# Side-chain swaps in a minibinder against a bacterial gamma-glutamylcyclotransferase

Target, a bacterial gamma-glutamylcyclotransferase: MGDRRVPAPPGCVGRGRSVTDGALWYFAYGSNMNRAIFLDRRGMHPLATRRAWLEGYRLCFNIPVGPGERGVANLEPDIAARTWGVLYLLTAEEFDHLDRTEGVHLGLYRRTAVEVAVDDEPRVPALTYRSSTTTEGRRPSARYRGLLLEGARQHALAAEYVEYLEGLELAYDEREGRR

Starting binder, 73 residues: KFKLKDFSSEFQKDLEEILDSGSKKKFEKFADYFEKDLKANAEDYELDDEDIKKLVNELKTKWILYQIKNKLQ

Backbone model:
Amino acid sequence: MGDRRVPAPPGCVGRGRSVTDGALWYFAYGSNMNRAIFLDRRGMHPLATRRAWLEGYRLCFNIPVGPGERGVANLEPDIAARTWGVLYLLTAEEFDHLDRTEGVHLGLYRRTAVEVAVDDEPRVPALTYRSSTTTEGRRPSARYRGLLLEGARQHALAAEYVEYLEGLELAYDEREGRR
Amino acid sequence: KFKLKDFSSEFQKDLEEILDSGSKKKFEKFADYFEKDLKANAEDYELDDEDIKKLVNELKTKWILYQIKNKLQ
Repeated sequence: MGDRRVPAPPGCVGRGRSVTDGALWYFAYGSNMNRAIFLDRRGMHPLATRRAWLEGYRLCFNIPVGPGERGVANLEPDIAARTWGVLYLLTAEEFDHLDRTEGVHLGLYRRTAVEVAVDDEPRVPALTYRSSTTTEGRRPSARYRGLLLEGARQHALAAEYVEYLEGLELAYDEREGRR
Repeated sequence: KFKLKDFSSEFQKDLEEILDSGSKKKFEKFADYFEKDLKANAEDYELDDEDIKKLVNELKTKWILYQIKNKLQ
């Protein structure tokens, strides 16, 4: 009810709101859903976190990592599909940090504007990362799927989506000494 | 073993453009971003610190050899 922003009075610009004025939602659907990855390893400090889903995009694993069968998460347009994930509200500075570590500078992922659903609320404009440079026939490793499952459970994503992730076909781990 | 050739075709294209430019400044910026990206995504790539060091060294070696080749013209 009362979280709608009220315009600032004339001559009293929102100094206390400058940190959030440029903030944008980031939709994470891969390993960044996992708190150990996003908060601890990447050192990110989101201003807010919501669970959400994105209609019209299918989760896939067509971004190759290494030789063999492994791939990591990507989104492909699919009008009949939806992908669950996590919305993080990030400052512009946090987004710049994220850009530097999502392989944007290496051409792996690109920012993509999307509109995501959060419960029965109005659609939320957000940014995500996806790639059009893909390889067919790739699958997640058991370890990578574990990162996704942990993240999905941490944020209480839909039970049917957790079951979907549990049922994914897995790649043989190409690295020596991995199962 | 994970090698430079195992990265995406867009990575290979970007690397080739940097190598063809002959610009040490552009290469150093590219190499810095490469190392930072590997470290941030080590869990996704399933790379340890030694893997990352080897990949960065492979990149630097490729730069040196390419510049020697270009000097021969």

On the target, the site includes a helix and adjoining loop running from R100 to L108, a loop from P64 to V72, and a polar, arginine-rich area around S31, R42, R70, R143 and R175. The binder meets it mainly with helix 2, helped by helix 1 and nearby loops. Every structure and binding outcome here is computed rather than measured, so each is at best a reasonable guess.

Each candidate applies one or more swaps to the running best, which begins as the starting binder.

1. What does D14K/D37F do to binding? It is predicted to improve it greatly. In binder helix 2, D37 hydrogen-bonds to the backbone of target G103 and rests against L106, whereas F37 spreads across target T101, E102, G103, L106 and L108. In binder helix 1, D14 only grazes the target, while K14 leans on its L106. Binder A40 also gains a backbone hydrogen bond, and binder D44 a salt bridge, both with target R42. An aromatic ring probably suits the leucine patch better than a carboxylate does, though the two swaps cannot be credited separately. Both enter the running best.

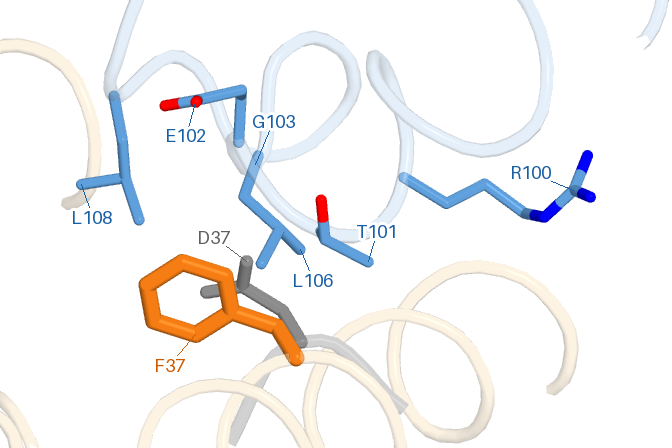
D37F beside target R100 to G103, L106 and L108, with the old side chain gray, the new one orange and target residues blue. Here and below, any dashes link polar atoms that lie close in one sampled model; the text follows the consensus of the predictions, so the two can differ.

2. How would binding shift if the binder took on D6S/E46D? It is expected to stay about the same. Both positions lie in binder loops. S6 keeps the contact with target G66 but lets go of P67. E46 has a salt bridge to target R70 and a hydrogen bond to S141, which the shorter D46 trades for a salt bridge to R143 and a backbone hydrogen bond to R175. Binder E43 loses its own bridge to R143. These exchanges may roughly cancel, and neither swap is kept.

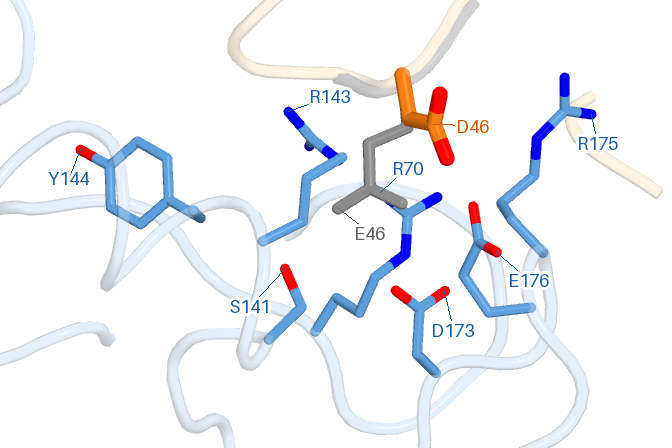
E46D among target R70, S141, R143, D173, R175 and E176.

3. Does D44T make the association less stable? Yes, the modelled association weakens. D44, in binder helix 2, hydrogen-bonds to target S31, pairs with R42 and lies against Y144. Threonine retains only the Y144 contact, and binder E43 loses its salt bridge to target R143. A neutral, branched side chain seems a poor substitute for the carboxylate here, so D44 stays.

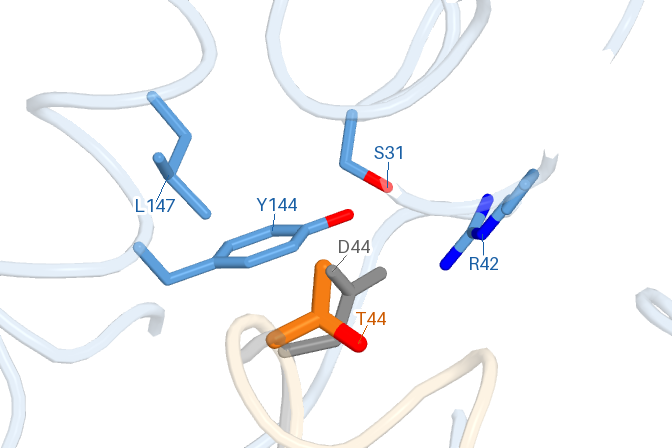
D44T with target S31, R42, Y144 and L147.

4. What is the effect of K36E on binding? Predicted binding improves. K36, in binder helix 2, has no lasting contact with the target, while E36 lies along target R100 and forms a salt bridge with it. Reversing the charge plausibly turns a nearby arginine into a partner. K36E joins the running best.

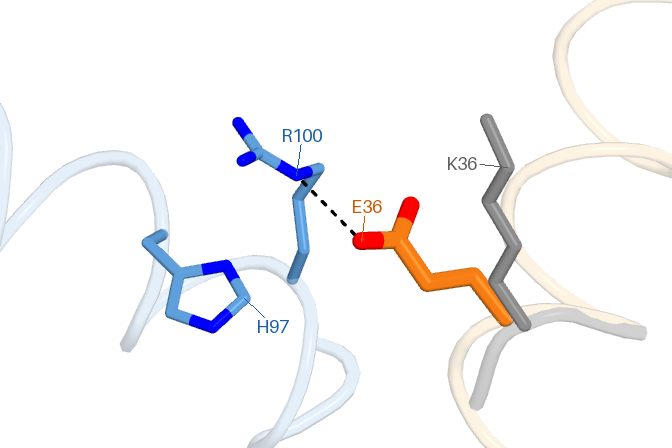
K36E near target H97 and R100.

5. How would binding respond to E46Q? The prediction is for little change. Binder E46 now forms salt bridges with target R70, R143 and R175, but also sits near the negatively charged D173. Glutamine hydrogen-bonds to target R70, S141 and D173, while binder D48 and D51 take up salt bridges with target R175. The new bonds and the relief of repulsion may offset the lost charge pairs. The running best keeps E46.

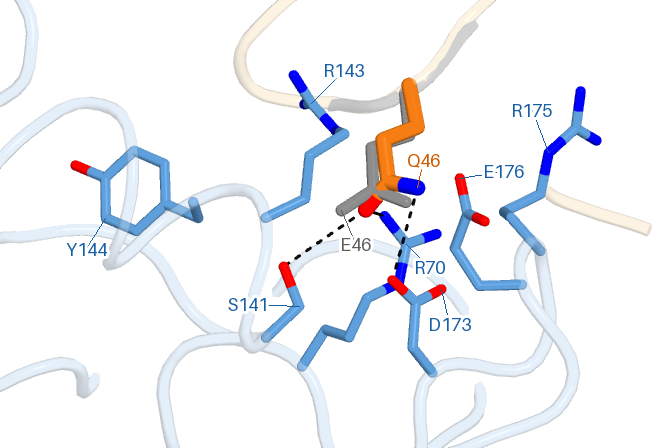
E46Q surrounded by target R70, S141, R143, D173 and R175.

6. Does N41E destabilize the complex? Yes, it is computed to be less stable. N41, in binder helix 2, hydrogen-bonds to target R42 and to the backbone of T101. Glutamate makes a salt bridge with R42, but loses the backbone bond and brings its charge close to target E102. The amide probably fits better because it is neutral and can both donate and accept hydrogen bonds. N41 is retained.

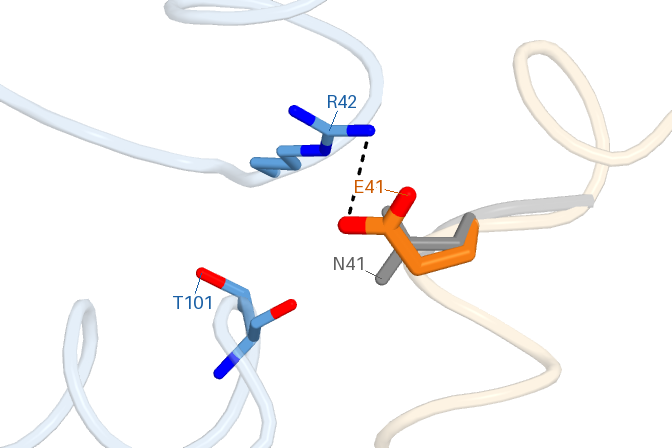
N41E next to target R42 and T101.

7. What does N70K mean for binding? It has essentially no predicted effect. Neither side chain makes a steady target contact from this position in binder helix 3, which likely explains the result. A hydrogen bond appears elsewhere, between binder E10 and target T133, without evident benefit. The swap is not carried forward.

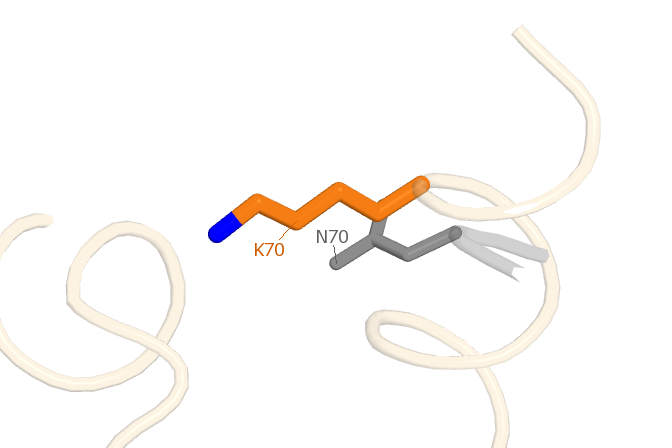
N70K, with no target residue close enough to be drawn.

8. How would binding change with D6W/E36D? It is expected to hold roughly level. In the binder's opening loop, W6 touches target G66 and P67 just as D6 does. Binder D36 only brushes target R100 and loses the salt bridge, while binder F7 gains a contact with target L108. Either something compensates or that bridge matters less than candidate 4 suggests, and the paired swaps leave this open. The running best is unchanged.

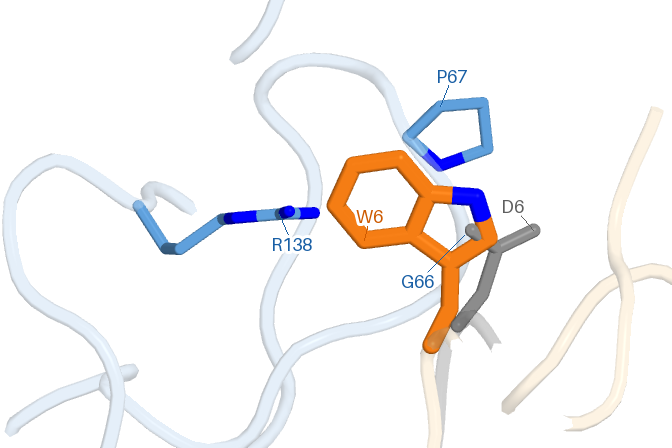
D6W with target G66, P67 and R138.

9. Does F11Y loosen the association? No, modelled stability is about the same. Either ring, projecting from binder helix 1, sits against target L106 and L108, so the added hydroxyl appears to be tolerated. Nearby, binder S8 picks up target P64, and binder E10 exchanges its contact with target G107 for a hydrogen bond to the T133 backbone. F11 remains.

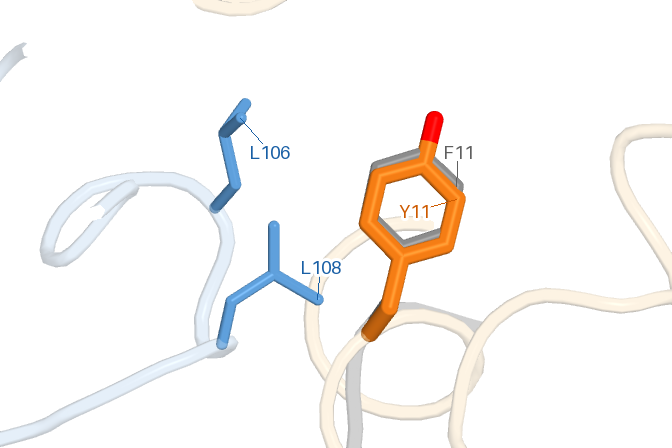
F11Y against target L106 and L108.

10. What does D6S alone do to binding? Very little, by prediction. The serine again touches target G66 but not P67. Target R175 shifts its salt bridge from binder E46 to binder D51 and gains a backbone hydrogen bond with E46. The charge at binder position 6 seems dispensable, but removing it brings no gain, and D6 stays.

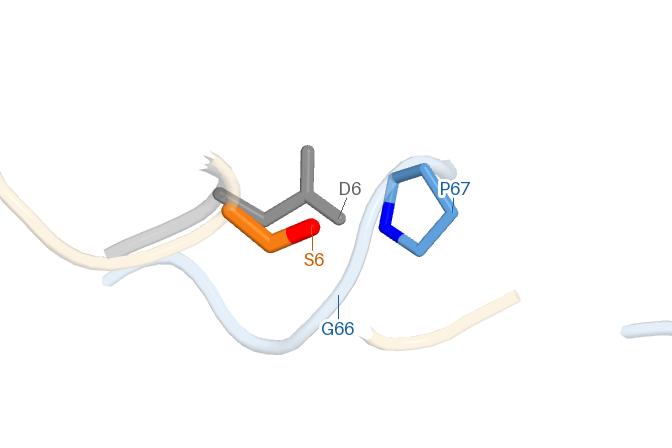
D6S beside target G66 and P67.

11. How would binding shift if the binder took on E36D/F37R? It is predicted to weaken. Binder D36 loses hold of target R100. Binder R37 still reaches target E102, L106 and L108, and hydrogen-bonds to the backbones of T101 and E102. Binder Y45 also parts from target V72, and binder E46 loses its bridge to target R175. Since E36D is tolerated in candidate 8, placing a charge on the leucine patch is the likelier cause, although F37R is not tested alone. Neither swap is adopted.

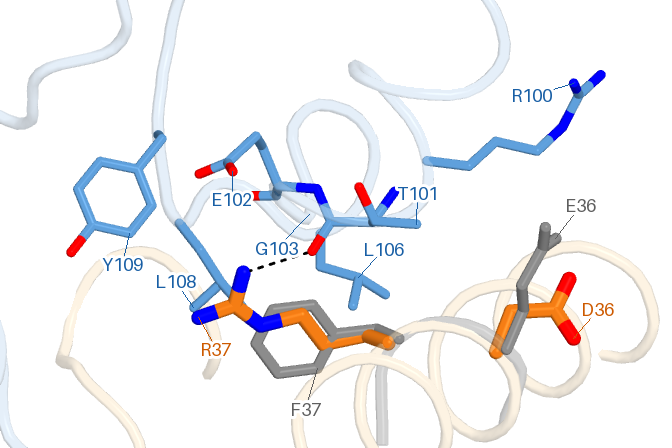
F37R and E36D with target R100 to G103, L106, L108 and Y109.

12. Does F37V make the association less stable? Yes, computed stability falls. Valine touches target T101 and L106 but misses E102, G103 and L108, which the ring covers. Amid other rearrangements, binder Y45 leaves target V72, and binder E46 loses its salt bridges to target R70 and R175. Being nonpolar is apparently not enough at binder position 37, where breadth seems to count too. F37 stays in the running best.

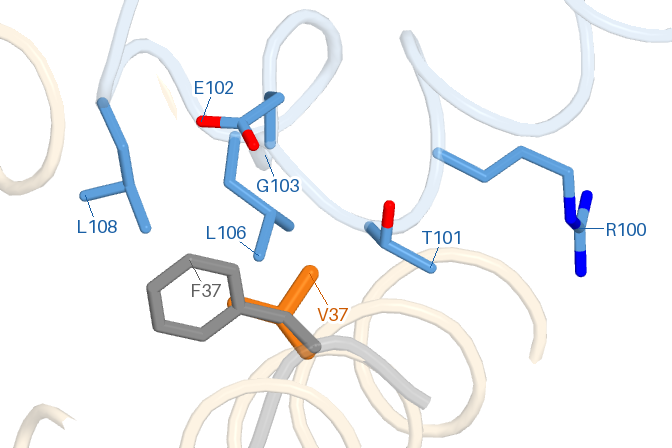
F37V facing target R100 to G103, L106 and L108.

13. What is the effect of Y33F on binding? Next to none is predicted. With or without its hydroxyl, this ring in binder helix 2 lies against target R100, H105 and L106, suggesting that the ring itself does the work. Y33 is kept.

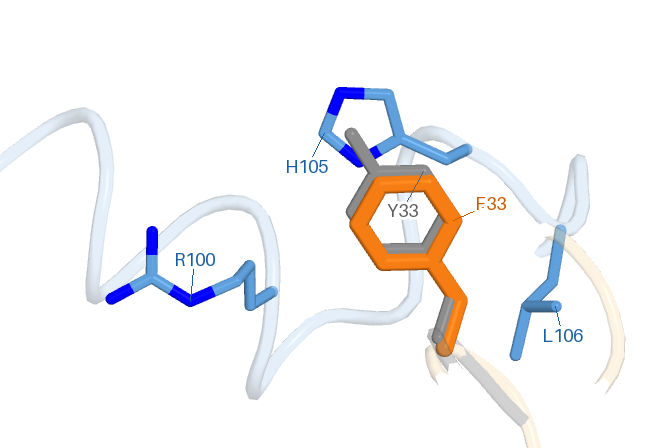
Y33F alongside target R100, H105 and L106.

14. How would binding respond to E10G? It is expected to strengthen. E10, in binder helix 1, rests against target G107 and T133, whereas glycine makes a backbone hydrogen bond to T133. Binder S8 now meets target P64, and binder K14 reaches target H105. Removing the side chain may let this part of the binder settle closer. E10G joins the running best.

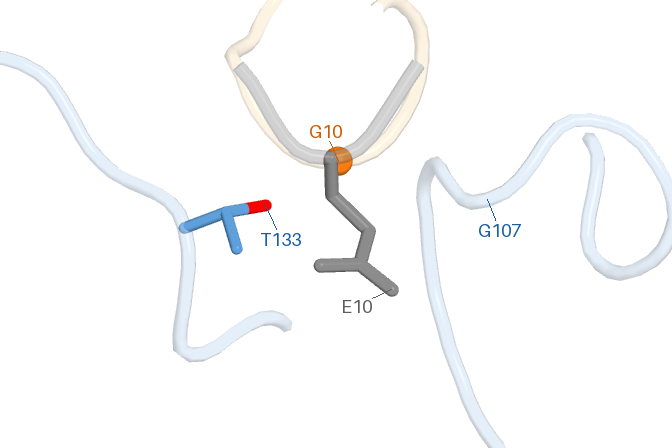
E10G near target G107 and T133.

15. Does F34L destabilize the complex? No, predicted stability hardly moves. Leucine preserves the contact that F34 makes from binder helix 2 to target L106, so a smaller nonpolar side chain seems sufficient. Elsewhere, binder F7 meets target L108, and binder K1 comes near the similarly charged target R175. The running best keeps F34.

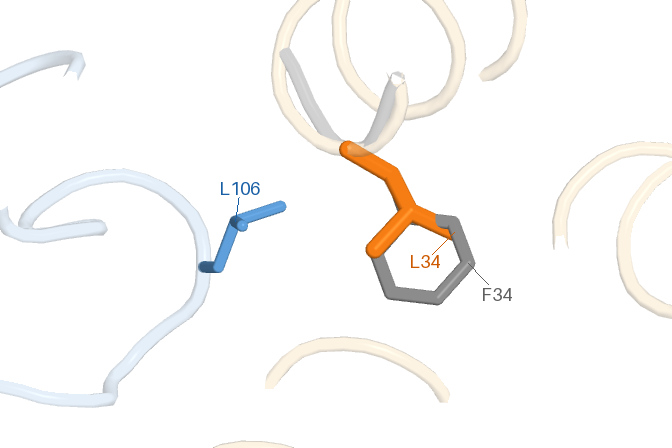
F34L beside target L106.

The best design overall is candidate 14, which carries E10G/D14K/K36E/D37F. It is predicted to bind far better than the start, and its interface is modelled with confidence.

Final binder: KFKLKDFSSGFQKKLEEILDSGSKKKFEKFADYFEEFLKANAEDYELDDEDIKKLVNELKTKWILYQIKNKLQ

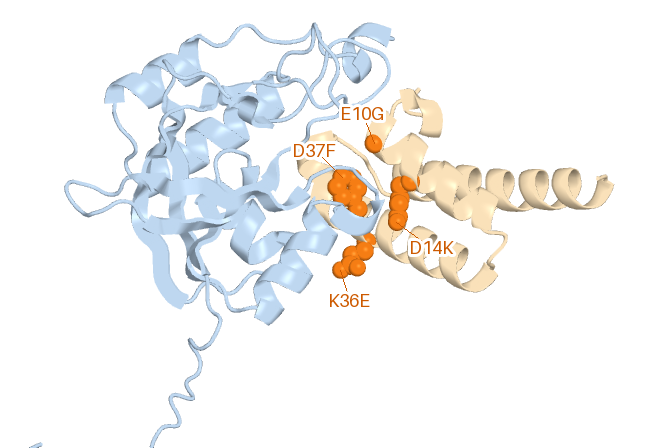
The whole final complex, with the target pale blue, the binder pale orange and the side chains that differ from the start as orange spheres.

Against this target, the predictions favor nonpolar cover over its L106 and L108, supplied by binder F11, F30, Y33, F34 and F37. Binder position 37 does best with a broad aromatic ring, and designs with aspartate, arginine or valine there fare worse. Positions 11, 33 and 34 accept conservative swaps. At the edge of this patch, the predictions prefer glycine to glutamate at binder position 10, and glutamate to lysine at 36, facing target R100. Binder K14 also lies on the patch, though its separate worth is unknown.

In the polar area, the predictions favor a neutral amide at binder position 41, linking target R42 and T101, and an aspartate at 44, linking target S31 and R42. They argue against adding negative charge at 41, near target E102, and against replacing the carboxylate at 44 with threonine. Binder position 46 tolerates the acidic and amide side chains tried, while the swaps at 6 and 70 make little predicted difference.